Interviewer: What is the target?

Designer: It is uL24, a protein of the large ribosomal subunit, from candidate-phyla bacteria.

Interviewer: The target sequence is: MRSNKIKTKKLKFHIKKNDLVEVITGEEKERRGRVLEIISEKTMAIVEGINLVKKHQRARSQTKPSGIVTVPAPIHVSNLVLICPKCGKKAKVRMERIENKRVRICRKCGESIE

The starting minibinder is: HHHHHEEEYDEEERRFYRRLARIMLKYMKKELEKNGLEEDKETFMEIFDETAEKLGEYNKERFRRIFEEVLQ

This is the structural model for those sequences.
């Protein structure tokens, strides 16, 4: 992995753990889920129900029961958009510094996002 | 495969791969345990190979090796 993926972390996406997000590209376009993890410099995330890897695996070594493992694979945050919890719309956010904290403001409804 | 002489500049990338590997392993373990499936190295590597296909192209061999190291 070249550092280019890491470089995209610094700016455009202010997605945090537990945010509701929607996928904006690919086969899972328009599907929504909550962010379970933010990975390394916030350039990737694991989102509940999104980007699932389904693998048929055996249980207890050589026999039964077999099972299907569904593991969420990391997805780059550039493929996600935040859903504002207040207005329910795809959020374009701006960052404001209030009392030494960076606060996300939904540009569509004007409410702070947590 | 080269000796990684072109990649020595990238200790930060190696730390990134290791962190990513640990997170992936966390969710693999949770799913295997939840479904009563075996948590052996072969199973982890099979799931890793499938999952890594979704992550992009660069340095899959290096990432795979690092994942194997994390499994130990």
């Amino acid at each position: 992995m070249r550092s280019n993926k890491i470089k995209t972390k610094k700016l455009k996406f202010h997605i945090k753990k537990n945010d509701l997000v929607e996928v904006i590209t690919g086969e899972e376009k328009e599907r929504r889920g909550r962010v379970l993890e933010i990975i390394s410099e916030k350039t990737m995330a694991i989102v509940e129900g999104i980007n699932l890897v389904k693998k048929h695996q055996r249980a207890r070594s050589q026999t039964k029961p077999s099972g299907i493992v569904t593991v969420p694979a990391p997805i780059h945050v550039s493929n996600l958009v935040l859903i504002c919890p207040k207005c329910g719309k795809k959020a374009k956010v701006r960052m404001e510094r209030i009392e030494n904290k960076r606060v996300r403001i939904c540009r569509k409804c004007g409410e702070s996002i947590e | 495969h080269h000796h990684h002489h072109e990649e020595e500049y990238d200790e930060e990338e190696r730390r990134f791969y290791r962190r990513l590997a640990r997170i992936m392993l966390k969710y693999m373990k949770k799913e295997l345990e939840k479904n009563g499936l075996e948590e052996d190295k072969e199973t982890f590597m099979e799931i890793f190979d499938e999952t890594a296909e979704k992550l992009g192209e660069y340095n899959k061999e290096r990432f795979r090796r690092i994942f194997e190291e994390v499994l130990q």

Where does it sit?

Designer: Two binder helices and their connecting loop cover the target's strands and loops, where hydrophobic I39, I46, V53, V69, V71 and P74 lie near charged E37 and K55. Every structure and outcome here comes from a prediction model, not from a lab measurement.

Interviewer: Is L37H/E46R beneficial, detrimental or neutral?

Designer: Detrimental, by prediction. Loop residue L37 lay against target Q57, A59 and G67, and E46 in helix 2 hydrogen-bonded to target Q57. The mutant cannot be placed reliably, so contacts offer no explanation. The starting design remains the current lead.

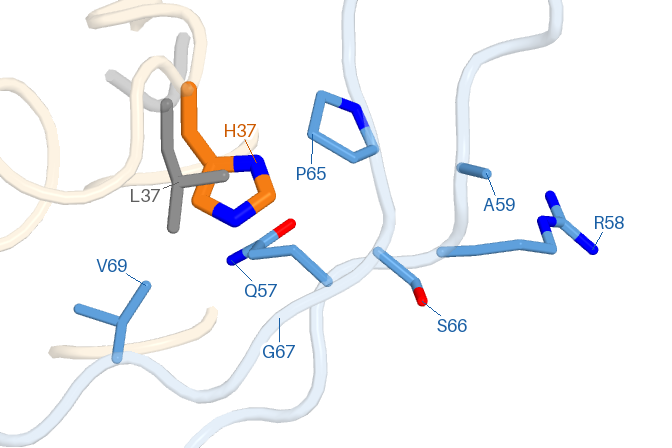
L37H near target Q57, A59 and G67, with the old side chain gray, the new one orange and target residues blue. In every panel, a dashed line is a polar contact in that particular model; a bond that most other predictions lack is treated as absent in the text.

Interviewer: Does R19K/T43F help or hurt?

Designer: It is predicted to help, and becomes the current lead. In helix 2, T43 met only target Q57, whereas the phenylalanine spreads across K55, H56, Q57 and V69. In helix 1, K19 forms a salt bridge to target E41, where arginine only grazed the surface. The binder repositions, and either edit could be responsible.

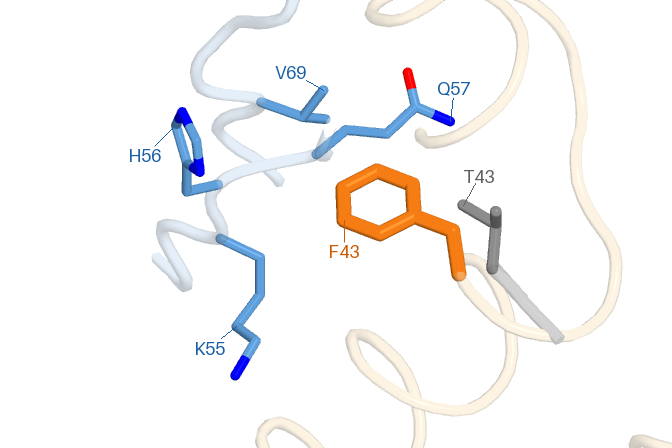
T43F with target K55, H56, Q57 and V69.

Interviewer: Is E13D/E38P a gain or a loss?

Designer: Seemingly a gain in the model, so both carry forward. Loop proline 38 keeps the backbone hydrogen bond to target Q57 and trades contact with K64 for P65, perhaps stiffening the loop. D13 in helix 1 makes no lasting contact, and E13 hardly did. Binder M24, Y27 and E31 also gain packing.

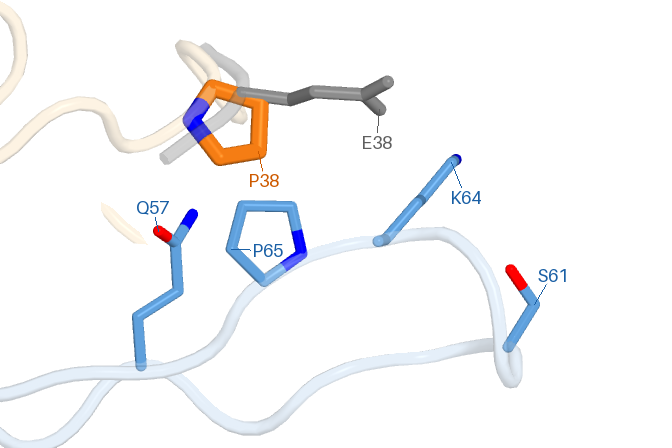
E38P with target Q57, K64 and P65.

Interviewer: Would K26R/L55N bind weaker or stronger than the current lead?

Designer: Weaker is the prediction, so the lead stands. Arginine preserves helix 1's salt bridge to target E37. In helix 2, though, L55 rested on target M44 and P74, which asparagine only brushes. A polar amide probably suits that greasy patch poorly.

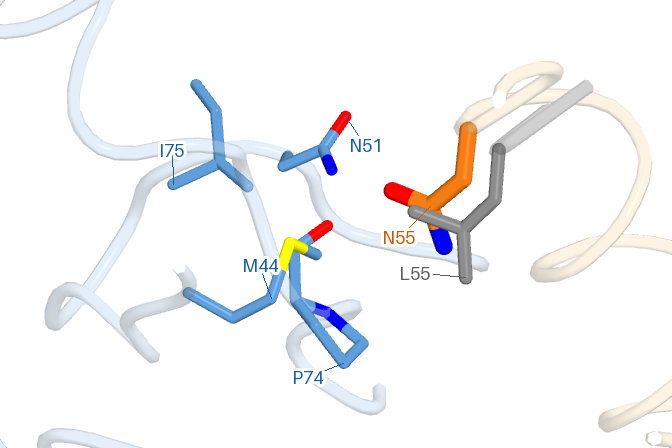
L55N with target M44, N51 and P74.

Interviewer: Which label fits L32W/P38S?

Designer: Neutral, as computed, and neither edit is kept. Tryptophan in helix 1 exchanges leucine's packing on target V69 for a hydrogen bond to Q57. Serine retains the backbone bond to target Q57 but leaves P65. Gains and losses elsewhere may cancel.

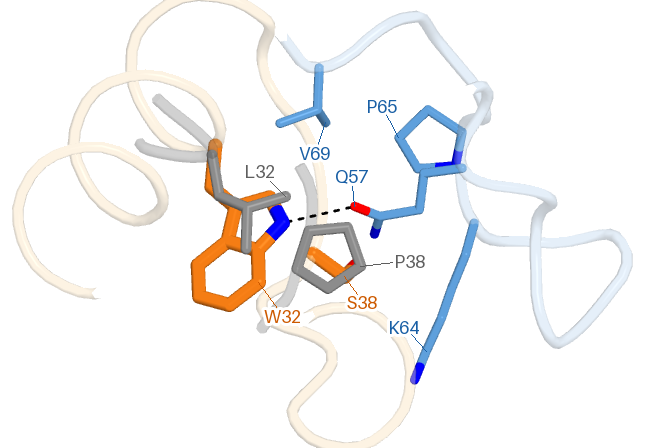
L32W and P38S with target Q57, P65 and V69.

Interviewer: How do you rate L20H/E31Q?

Designer: It hurts badly in the prediction and is discarded. Both edits are in helix 1. L20 touched target I39, M44 and P74, and histidine loses M44. Glutamine keeps target V69 and T70 but loses V71. Putting polar histidine on a hydrophobic patch is a plausible cause, though not an isolated one.

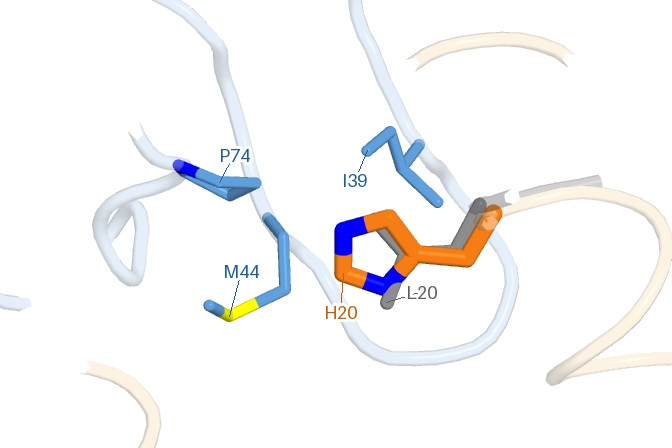
L20H with target I39, M44 and P74.

Interviewer: Gain or loss for E31K/D40E?

Designer: A modelled loss, so the lead holds. The longer E40 in the loop reaches target Q57 and R60, making a hydrogen bond and a salt bridge. But K31 gives up glutamate's packing on target V69, T70 and V71, and as the binder shifts, its Y27 leaves target E37. The new polar bonds apparently don't compensate.

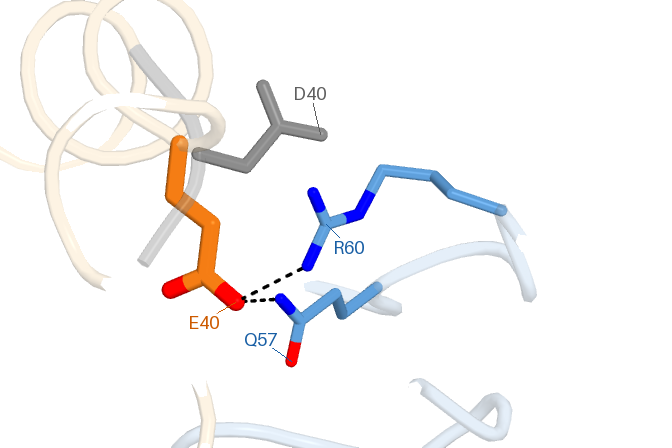
D40E with target Q57 and R60.

Interviewer: Weaker or stronger with Y27L/P38E?

Designer: Stronger, most likely, on the model's evidence, and this becomes the current lead. Leucine in helix 1 keeps target P72 but gives up tyrosine's contacts with L36 and E37. The restored E38 keeps its backbone bond to target Q57 and now forms salt bridges with R60 and K64. The binder resettles, bringing its E12 and R15 against target E41. A smaller residue 27 may allow that fit, but the edits aren't separated.

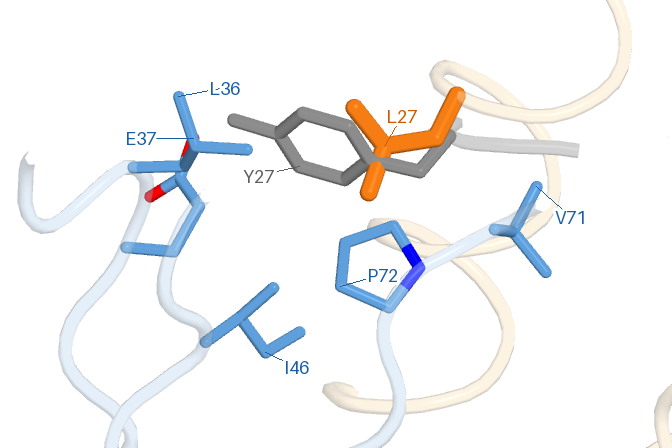
Y27L with target L36, E37 and P72.

Interviewer: How would you label T51I/L55N?

Designer: Computed as detrimental, and not adopted. Isoleucine in helix 2 sits on target A73 just as threonine did, while asparagine again loosens the hold on target P74. The lost leucine is the likelier cause.

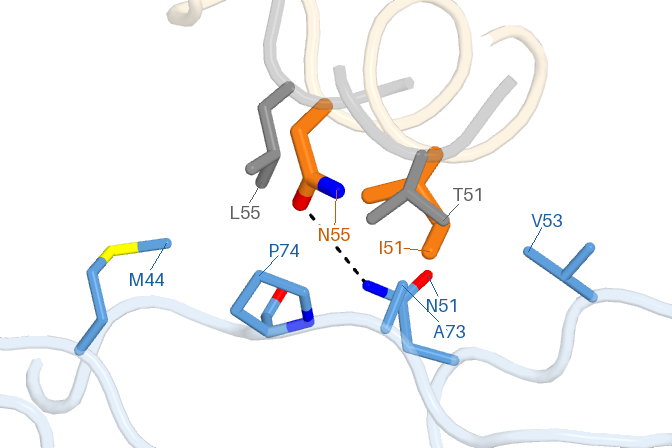
T51I and L55N with target A73 and P74.

Interviewer: Does A21S/L55N help or hurt?

Designer: It is expected to hurt, so the lead stays. Position 21 in helix 1 has no stable target contact either way, and N55 only skims target M44 and P74. L55N has now fared worse with three different partners, suggesting that the leucine matters.

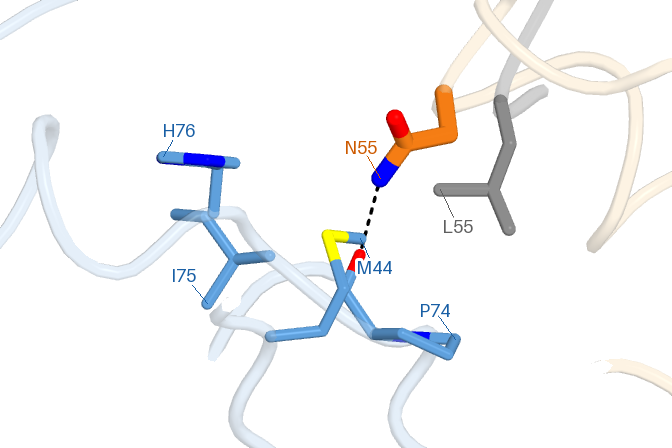
L55N with target M44 and P74.

Interviewer: Is K19F/F43Y a gain or a loss?

Designer: A large predicted loss, and it is dropped. F19 lies on target I39, as lysine did. Y43 keeps phenylalanine's packing and adds hydrogen bonds to the target backbone at K55 and Q57. Binder E12 leaves target E41, but the contacts don't explain so large a drop.

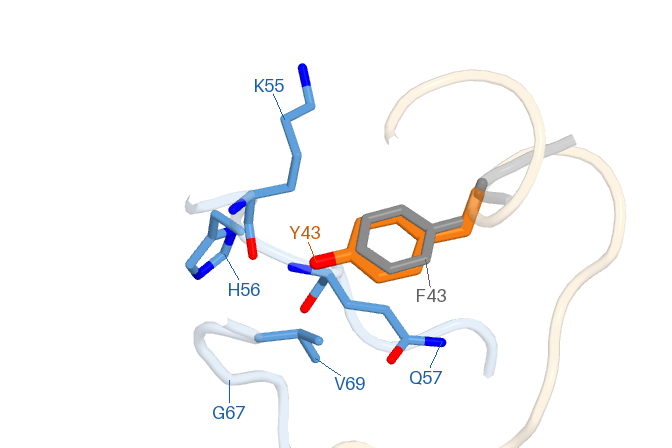
F43Y with target K55, H56, Q57 and V69.

Interviewer: Would F16R/K19L bind weaker or stronger?

Designer: Much weaker, the model says, leaving the lead unchanged. F16 in helix 1 covered target I39, E41, K42 and M44, while arginine keeps only E41, with a salt bridge. L19 loses target I39, and binder D13 loses its salt bridge to target K42. One new charge pair probably cannot replace broad aromatic packing.

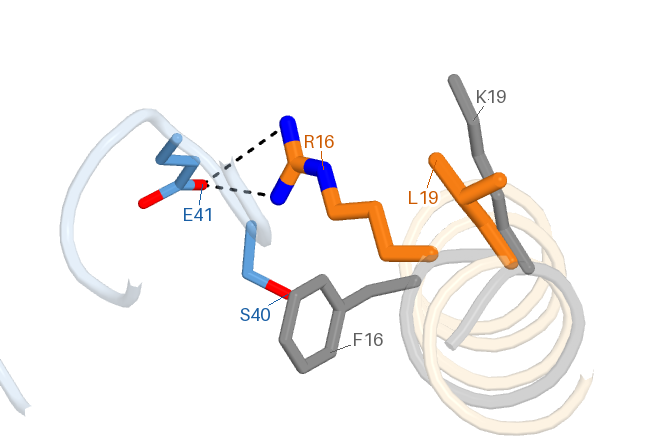
F16R and K19L near target S40 and E41, with the old binder laid onto the new pose.

Interviewer: What label does F16Y/K54R get?

Designer: Detrimental in the prediction, so it is set aside. Tyrosine loses target M44. In helix 2, arginine keeps lysine's hydrogen bond to target N51 and adds one to the L52 backbone, but stops packing on N51 and A73. Either edit could be costly.

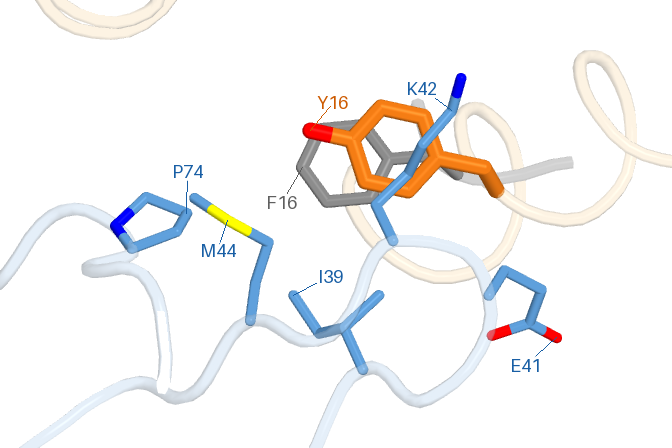
F16Y with target I39, E41, K42 and M44.

Interviewer: And your rating of E31F/K54S?

Designer: Predicted to hurt, so no change of lead. Phenylalanine extends position 31's contact from target V69 to I68 and T70. Serine, however, loses all of K54's contacts with target N51, V53 and A73, presumably because it is too short.

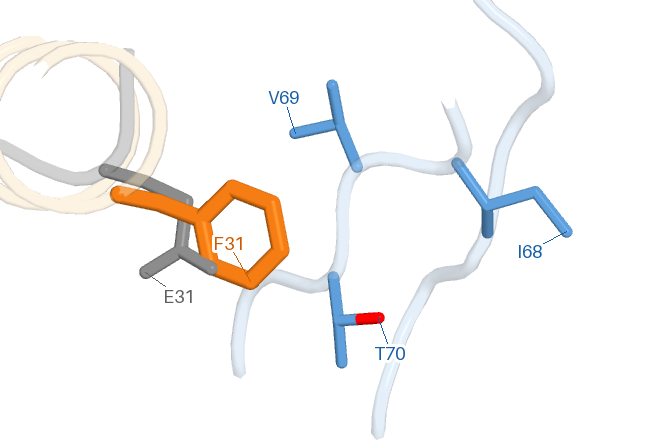
E31F with target I68, V69 and T70.

Interviewer: Gain or loss for L27F/I47M?

Designer: Seemingly a loss, as modelled, and neither is retained. Phenylalanine trades target P72 for L36, E37, I46 and V71. Methionine in helix 2 keeps target K55 but trades V69 for V53 and V71. Contacts broaden, so they don't readily account for the result.

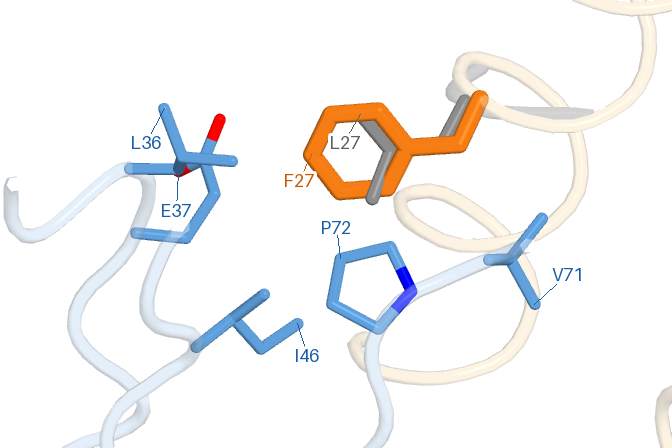
L27F with target L36, E37, I46, V71 and P72.

Interviewer: Weaker or stronger with F16Y/E50V?

Designer: Weaker, by prediction, and the lead holds. Tyrosine keeps all of phenylalanine's contacts here, so losing target M44 cannot explain both F16Y mutants. Valine in helix 2 still rests on target V53 and K55 but cannot form E50's salt bridge to K55, a plausible cost.

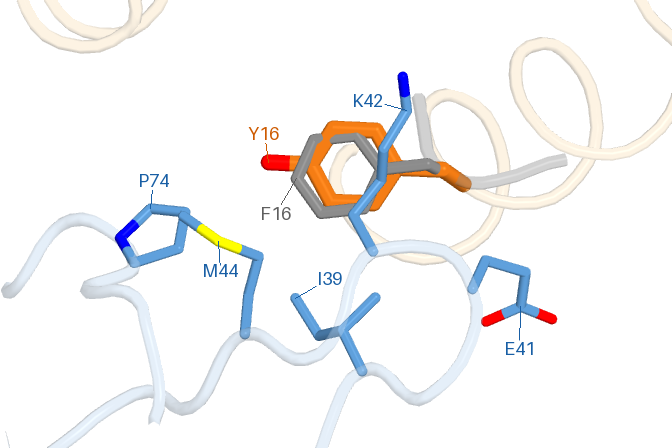
F16Y with target I39, E41, K42 and M44.

Interviewer: Which design is best overall?

Designer: The one carrying E13D/R19K/Y27L/T43F, with position 38 back at glutamate. It is predicted to be far better than the start, with a confidently modelled interface. Its sequence is: HHHHHEEEYDEEDRRFYRKLARIMLKLMKKELEKNGLEEDKEFFMEIFDETAEKLGEYNKERFRRIFEEVLQ

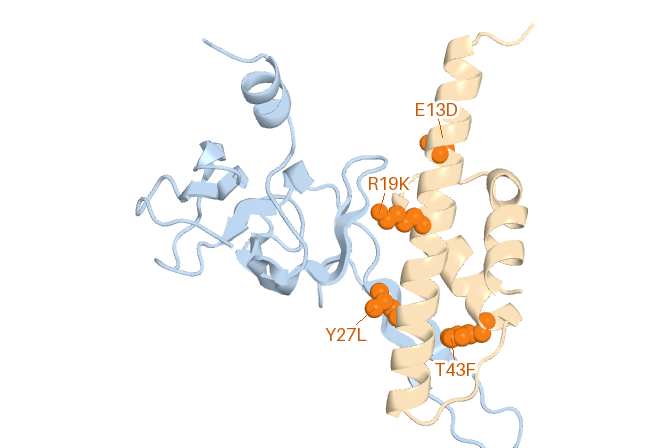
The final complex, with the target pale blue, the binder pale orange and side chains that differ from the start as orange spheres.

Interviewer: What does this target want from a binder?

Designer: The predictions favor a hydrophobic center with matched charges around it, though paired edits leave individual credit uncertain. They favor binder F16 and L20 over target I39, L55 on target P74, a modest-sized L27 on target P72, and F43 and I47 against target K55 and V69.

Around these, they favor acidic binder residues facing target bases: D13 to K42, E38 to R60 and K64, and E50 to K55. Binder K54 supplies a long side chain that reaches target N51, and K19 and E31 are worth retaining for their packing.

They disfavor polar replacements at binder 16, 20 and 55, and shortening 54. Extra hydrogen bonds or broader contact alone do not assure a better prediction.